Biochemist: The target is stage III sporulation protein AH from Bacillales, possibly one domain of it: MYKVKVNPKNLIYKQLIDLAFNYCDTFHLVIRKDMGKIRHLKKMLLKIKPSLIELREESEWASTILDDETAYVYYYNTQDATTQDFIKNNVDSLYSWEQPELPEDLSFFKNGEVWLATSSHENECYIFPTNQNEIDNLQNINGLELEKEEE

The starting minibinder is: MKLIAFRFYKKGKRESPLIAFYTNDEKGGTYFKLKAKDTGEILEAFVDEPLSKEEAKKVLKELARAFAEYLEEKQ

Predicted structure:
């Protein structure tokens, strides 16, 4: 697995999102119930409703386990270019996906397995490439700072 | 095989006191490692069977809760 060392911003962010949409079939965004008003966040997500696979109330998602509470976890497919543009253009960095301004913890899945996981307010991201081609293309993003992590 | 839940939050908390990992290997065991955010203190646990993803998440949640309570008492 690879740890992202510095918040991917601007062109680096957009290139990372393009790889994620290309390799993955699903992403999620999360709305935590205990972080203030959430109506505006749900309203914003209507813009990508055509890509919505399901909404679940869960205590667990890509990066996170909650004790004795749930969050709204929105799962989307990665098939639509308009959705891809929404994810690329609504923020200027990966960790900008953070409440109260935006939904939390943009994360991507490939074949039911986590491919990219964030905890945005902790400024943490891990990437789980599935083959050498994915590793090479991630490393070819100029300015994306990755550290290979041992278990 | 590897689920990494790297943050655990108690109800209403925005900061996680720990990082949690698990691995499941073909040799019939499931290994858990939890690391305290502030001190680097480690909790490790082993189960003598290859737990399913859902079983491992349940165990990890219980370990994370207990470790977080322990860390809270030290403050």
């Amino acid at each position: 697995m690879y740890k992202v060392k510095v918040n991917p911003k601007n062109l680096i962010y957009k290139q990372l999102i393009d790889l994620a949409f290309n390799y993955c079939d699903t992403f999620h965004l999360v709305i935590r119930k205990d972080m203030g008003k959430i109506r505006h966040l749900k309203k914003m997500l209507l813009k990508i409703k055509p890509s919505l696979i399901e909404l679940r109330e869960e205590s667990e998602w890509a990066s996170t386990i909650l004790d004795d509470e749930t969050a709204y976890v929105y799962y989307y497919n990665t098939q639509d270019a308009t959705t891809q543009d929404f994810i690329k253009n609504n923020v200027d960095s990966l960790y900008s996906w953070e409440q109260p301004e935006l939904p939390e913890d943009l994360s991507f899945f490939k074949n039911g397995e986590v491919w990219l996981a964030t905890s945005s307010h902790e400024n943490e991201c891990y990437i789980f490439p599935t083959n050498q081609n994915e590793i090479d293309n991630l490393q070819n993003i100029n300015g994306l700072e990755l550290e290979k992590e041992e278990e | 095989m590897k689920l990494i839940a790297f943050r655990f939050y108690k109800k209403g908390k925005r900061e996680s006191p720990l990082i949690a990992f698990y691995t499941n290997d073909e040799k019939g065991g499931t290994y858990f490692k939890l690391k305290a955010k502030d001190t680097g203190e480690i909790l490790e646990a082993f189960v003598d069977e290859p737990l399913s993803k859902e079983e491992a998440k349940k165990v990890l949640k219980e370990l994370a809760r207990a470790f977080a309570e322990y860390l809270e008492e030290k403050q």

Structural biologist: However plausible they seem, all the structures and binding effects here are computed, not measured.

Biochemist: The first step is Ala5Leu + Gly12Arg + Arg14Gln + Lys57Arg. On the target, the old residues contact Ile65, Glu69, a patch including Glu98 and Glu104, and Glu60, respectively. Say whether this raises predicted binding.

Structural biologist: It doesn't; it lowers it. Binder Gln14 keeps a backbone hydrogen bond to target His121, but this neutral side chain loses the salt bridges to Glu98 and Glu104. That may contribute, though no replacement is isolated.

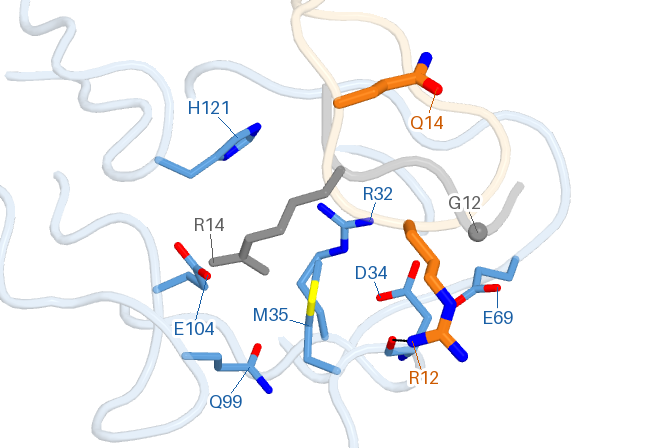
Arg14Gln and Gly12Arg, with old side chains gray, new ones orange, and target residues including Asp34, Glu104 and His121 blue. Only one of the repeated predictions is pictured each time, with dashes for its possible hydrogen bonds; a bond that most other predictions lack is treated as absent in the text.

Biochemist: Binder Tyr9 hydrogen-bonds to target Ser119, His121 and Glu122, while positions 16, 57 and 60 meet target Glu122, Glu60 and Ile65. Does Tyr9Asp + Ser16Arg + Lys57Gln + Leu60Ile hold on as well as the parent?

Structural biologist: No, it is predicted to hold on less well. Its placement is too uncertain to read contacts, but trading a well-packed ring for a short, charged group is plausibly costly.

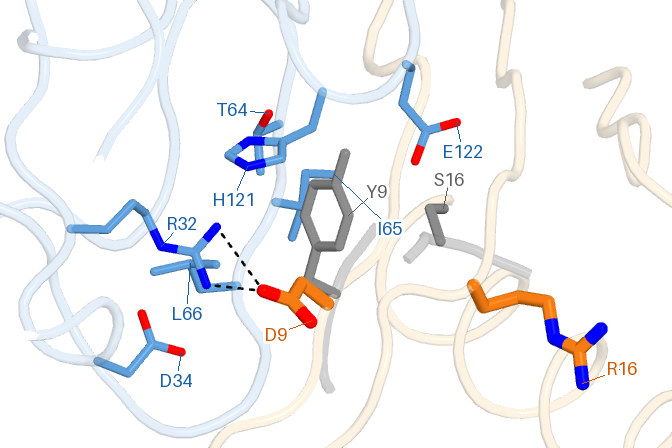
Tyr9Asp and Ser16Arg near target Thr64, His121 and Glu122.

Biochemist: Tyr9Phe + Gly12Ile + Lys53Arg + Lys57Arg revisits three positions and replaces a lysine grazing target Gly112 and Glu113. Characterise its effect.

Structural biologist: Unfavourable: predicted binding suffers greatly, and no reliable pose emerges. Losing the tyrosine's hydroxyl or the loop glycine's flexibility could be responsible.

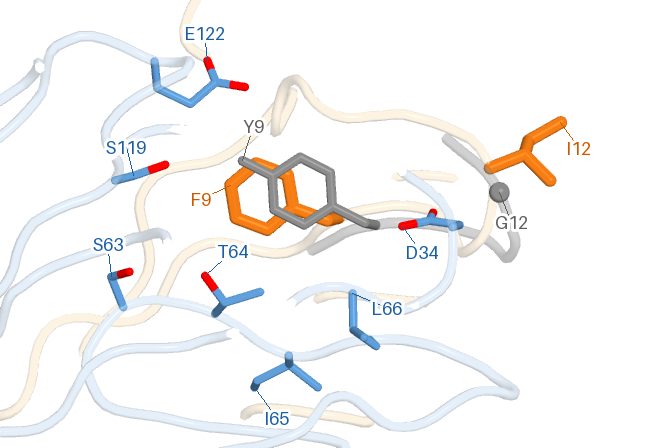
Tyr9Phe and Gly12Ile near target Asp34, Ser119 and Glu122.

Biochemist: Lys2, on the binder's first strand, has no lasting target contact. Say whether Lys2Arg raises binding.

Structural biologist: It doesn't; predicted binding is flat. The arginine only brushes target Glu151, apparently adding little, and is not kept.

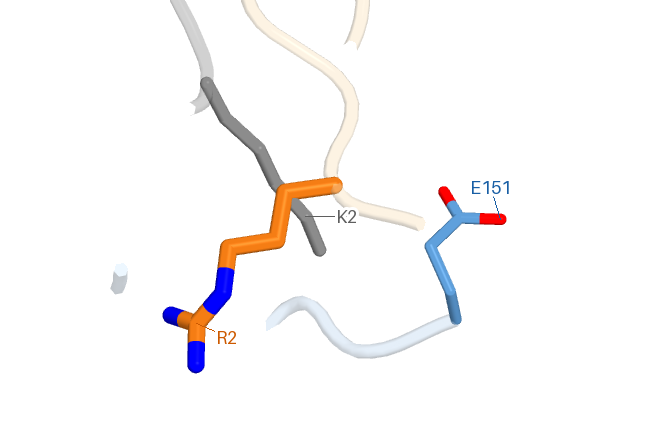
Lys2Arg near target Glu151, with the old binder laid onto the new pose.

Biochemist: Next is Lys2Phe + Ala5His + Phe8Leu + Phe21Tyr. The last three positions rest against target Ile65, Ile65 plus Asp67, and Met1, respectively. Does this variant hold on as well?

Structural biologist: No, its modelled hold is weaker. The histidine meets target Tyr126, but packing against target Asp67 and Met1 disappears at positions 8 and 21, which may outweigh that.

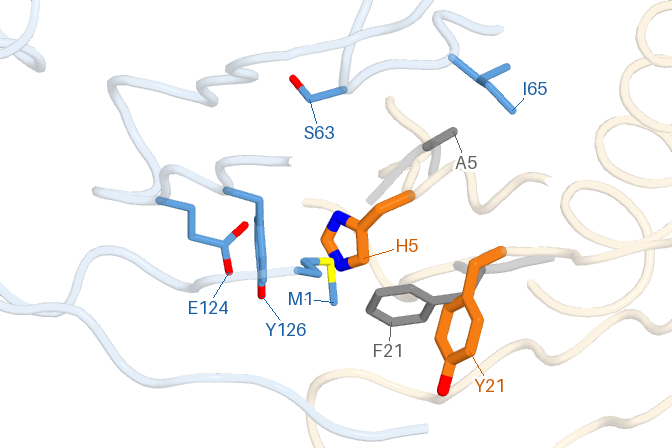
Ala5His and Phe21Tyr near target Met1, Ile65 and Tyr126.

Biochemist: Besides its salt bridges, the binder's loop residue Arg14 lies against target Met35 and His121. Characterise the effect of Arg14Leu alone.

Structural biologist: Unfavourable: computed binding suffers. Leucine merely grazes target Glu122, and binder Arg7 loses its salt bridges too. This acidic patch seems to suit a long, positive side chain.

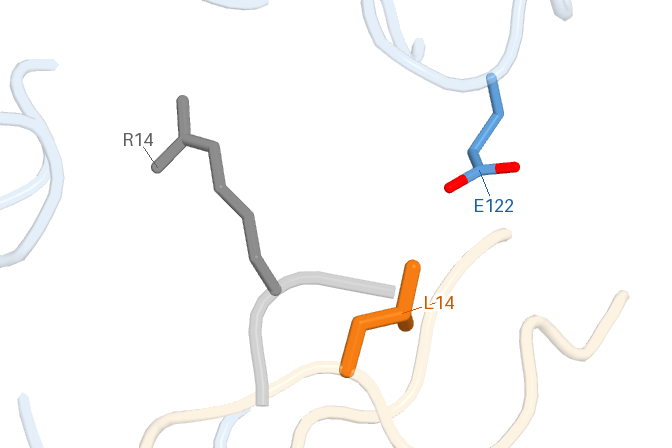
Arg14Leu near target Glu122, with the old binder laid onto the new pose.

Biochemist: Binder Phe6 shares a backbone hydrogen bond with target Ser63 and packs against it, Ala117 and Tyr126. Say whether Phe6Leu raises binding.

Structural biologist: It doesn't; predicted binding is about level, so the parent stays. Leucine lies along target Ser63, Thr64 and Ile65, suggesting that another hydrophobic group can substitute for the ring.

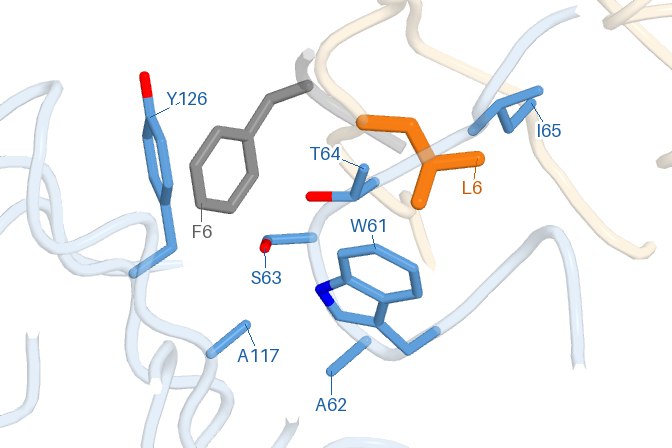
Phe6Leu near target Ser63, Thr64, Ile65 and Tyr126.

Biochemist: Binder Arg7 forms salt bridges with target Glu122 and Glu124, and Lys61, on the binder's helix, contacts target Ser59, Ile65 and Leu66. Does Arg7Thr + Tyr9Val + Lys53His + Lys61Trp hold on as well as before?

Structural biologist: No, it is expected to hold on less well. Backbone pairing with the target strand survives, but those salt bridges and the side-chain hydrogen bonds from positions 9 and 61 vanish. Pairing probably needs that polar support.

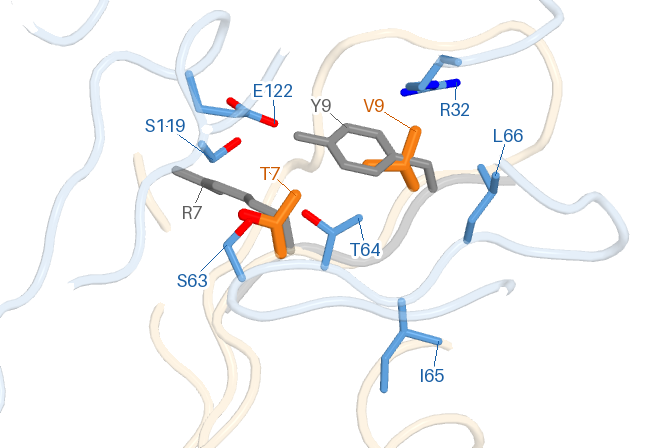
Tyr9Val and Arg7Thr near target Thr64, Leu66 and Glu122.

Biochemist: Phe6Asn + Arg7Thr + Thr23Asn + Lys61Trp alters three of those contact positions, plus a threonine with no steady target partner. Characterise its effect.

Structural biologist: Unfavourable: modelled binding suffers. With no dependable pose, I can only suspect the loss of hydrophobic packing and positive charges.

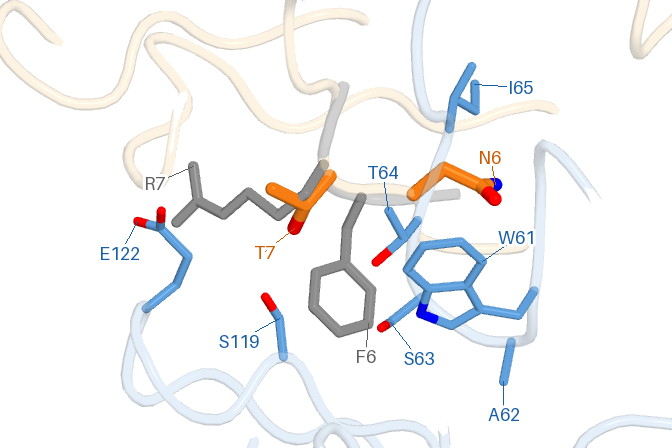
Arg7Thr and Phe6Asn near target Ser63, Ile65 and Glu122.

Biochemist: Lys11 in the binder's loop leans on target Glu69. Say whether Lys11Arg raises binding.

Structural biologist: It doesn't; computed binding is flat, and lysine stays. Arginine skims target Asp67, Asp68 and Glu69, presumably offering much the same charge attraction.

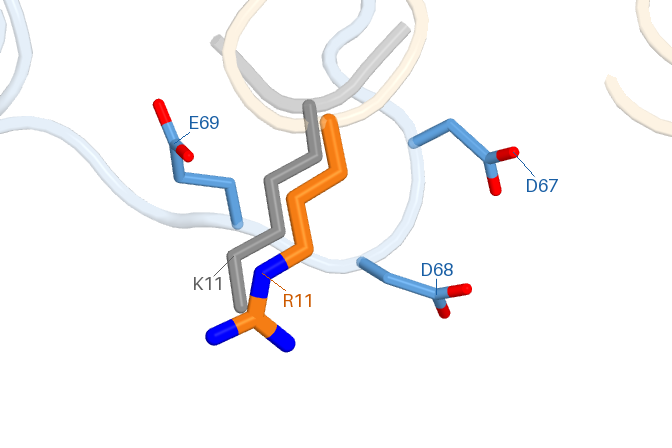
Lys11Arg near target Asp67, Asp68 and Glu69.

Biochemist: Ala5Leu + Phe6Ser + Lys11Arg + Arg65Ala also reaches a helix arginine that forms a salt bridge with target Asp67. Does it still hold on as well?

Structural biologist: No, its predicted hold is weaker, and its position is uncertain. Alanine cannot make that bridge and serine offers little packing, so either might contribute.

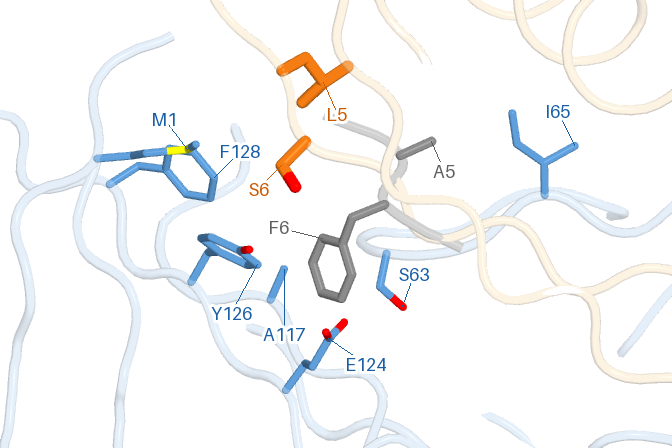
Phe6Ser and Ala5Leu near target Ile65 and Tyr126, with the variant laid onto the parent's pose.

Biochemist: Binder Lys10 grazes target Asp67 and Glu69, while binder Leu60 sits against target Ile65. Characterise the effect of Phe6Met + Lys10Arg + Lys53Leu + Leu60Asp.

Structural biologist: Unfavourable: expected binding suffers. Methionine packs against target Ile65, but aspartate hardly reaches it, and several binder loop contacts disappear. A carboxylate is probably a poor neighbour for that hydrophobic residue.

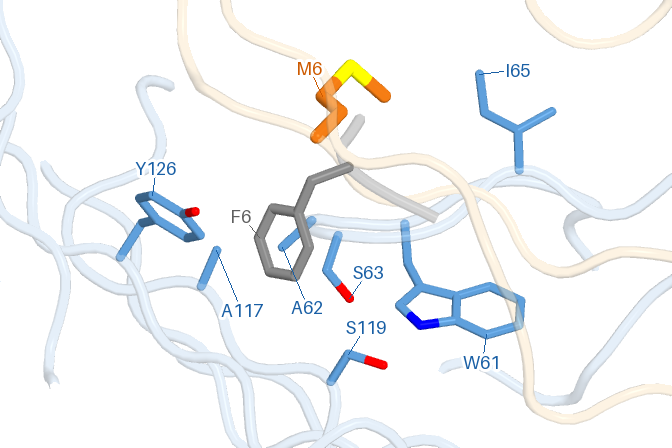
Phe6Met near target Ser63, Ile65 and Tyr126.

Biochemist: Arg7Asn replaces the arginine paired with target Glu122 and Glu124. Say whether it raises predicted binding.

Structural biologist: It does, and this becomes the parent. Asparagine keeps the backbone bonds to target Ser63 and Ile65 and hydrogen-bonds to target Ser119 and Glu124. Binder Lys37 gains a salt bridge to that glutamate, and binder Ile19 meets target Tyr126. A compact amide seems to fit better here, leaving charge pairing to the lysine.

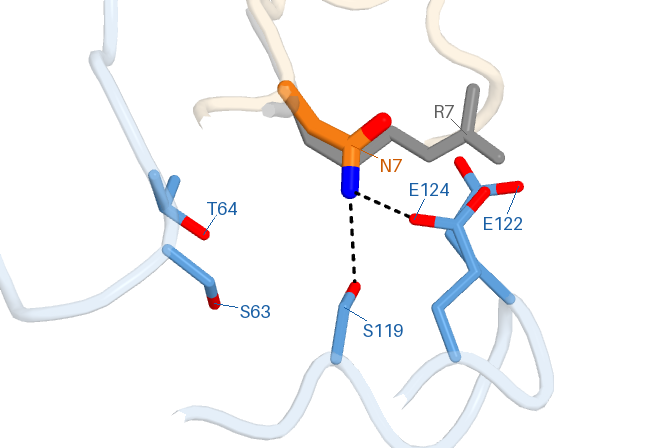
Arg7Asn near target Ser119, Glu122 and Glu124.

Biochemist: In this parent, positions 10 and 11 lie by target Glu69, 19 on Tyr126, and 61 on Ile65 and Leu66. Does Lys10Arg + Lys11Asn + Ile19Tyr + Lys61Val hold on as well?

Structural biologist: No, it is predicted to hold on less well, despite new bonds to target Asp67 and Glu124. Valine loses the hydrogen bond to target Leu66, and binder Leu60 and position 19 lose their earlier packing, perhaps outweighing the gains.

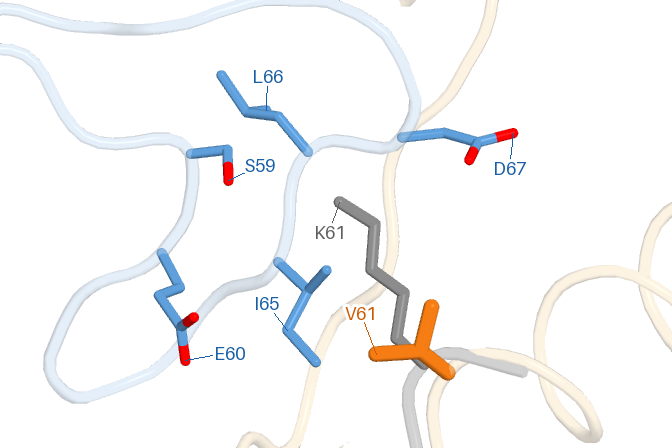
Lys61Val near target Ile65, Leu66 and Asp67.

Biochemist: Binder Lys2 now brushes target Glu113. Characterise the effect of Lys2Arg in this setting.

Structural biologist: Neutral: predicted binding is essentially unaltered, and the parent stays. Arginine also only brushes that glutamate, which probably explains it.

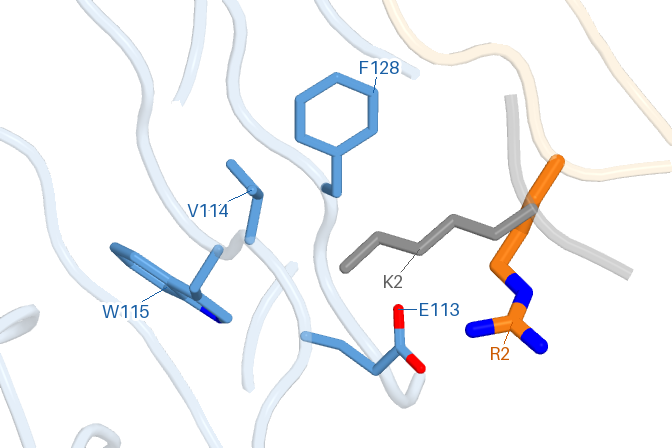
Lys2Arg near target Glu113, Val114 and Phe128.

Biochemist: Beside that lysine, binder Leu3 contacts target Met1 and Glu151, position 4 grazes target Phe128, and position 5 rests on target Tyr126. Say whether Lys2Arg + Leu3Ile + Ile4Tyr + Ala5Ile raises predicted binding.

Structural biologist: It does, greatly, and all four are carried forward. The arginine forms a salt bridge with target Glu113, hydrogen-bonds to the Val114 backbone and lies against Phe128. The tyrosine also hydrogen-bonds to Glu113. Binder Ile3 retains target Glu151, and binder Ile5 nestles among target Met1, Tyr126 and Phe128. Fuller packing may seat the strand so its polar groups engage, but no single replacement can take the credit.

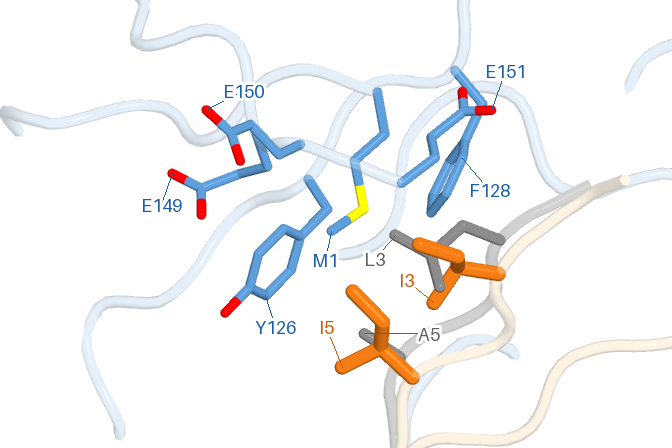
Ala5Ile and Leu3Ile near target Met1, Tyr126, Phe128 and Glu151.

Biochemist: Arg2Ile replaces the arginine touching target Glu113, Val114 and Phe128. Does that variant hold on as well?

Structural biologist: No, its computed hold is far weaker. Isoleucine finds no steady partner and cannot supply the charge or side-chain hydrogen bond. Arginine appears important once its neighbours position it, although introducing it alone makes little difference.

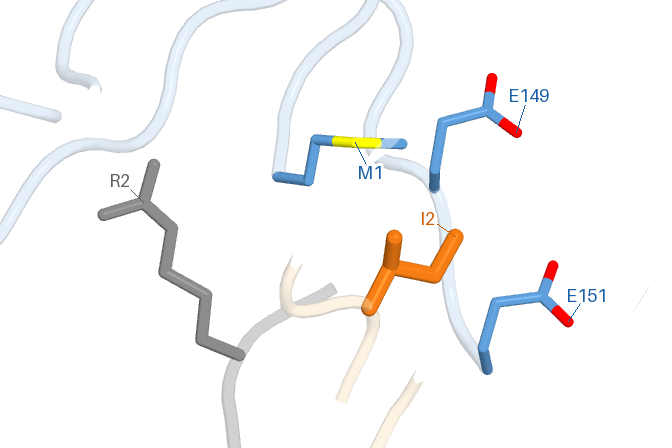
Arg2Ile near target Met1, Glu149 and Glu151, with the old binder laid onto the new pose.

Biochemist: Which design comes out best?

Structural biologist: The one carrying Lys2Arg + Leu3Ile + Ile4Tyr + Ala5Ile + Arg7Asn, with a confidently modelled interface and far better predicted binding than the start: MRIYIFNFYKKGKRESPLIAFYTNDEKGGTYFKLKAKDTGEILEAFVDEPLSKEEAKKVLKELARAFAEYLEEKQ

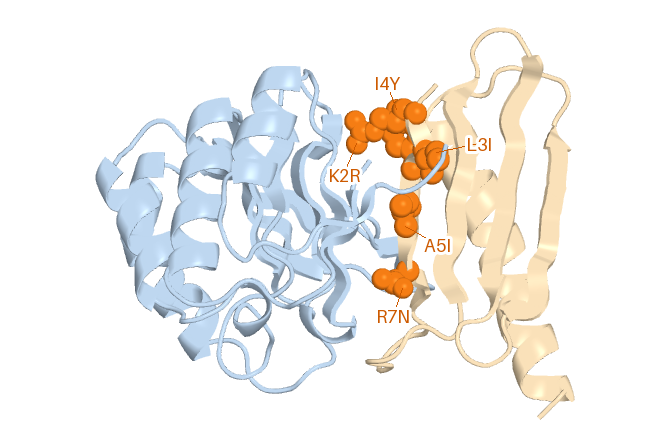
The final complex, with the target pale blue, the binder pale orange and side chains differing from the start as orange spheres.

Biochemist: What does this target want from a binder?

Structural biologist: The predictions favour a strand paired with the target backbone at Ser63, Ile65 and Asp67. Along that binder strand they favour arginine at 2, in combination with Ile3, Tyr4 and Ile5, to engage target Glu113 and the nearby aromatic rings. Binder position 6 accepts phenylalanine or leucine, 7 prefers asparagine to arginine, and 14 prefers arginine in the loop.

Evidence from combined replacements, which is less certain, supports keeping the binder's hydrogen-bonding Tyr9, flexible Gly12, hydrophobic Leu60, and positive Lys61 and Arg65. The predictions argue most directly against swapping binder Arg2 or Arg14 for an aliphatic side chain, and more tentatively against small polar residues at 6 or aspartate at 9 or 60.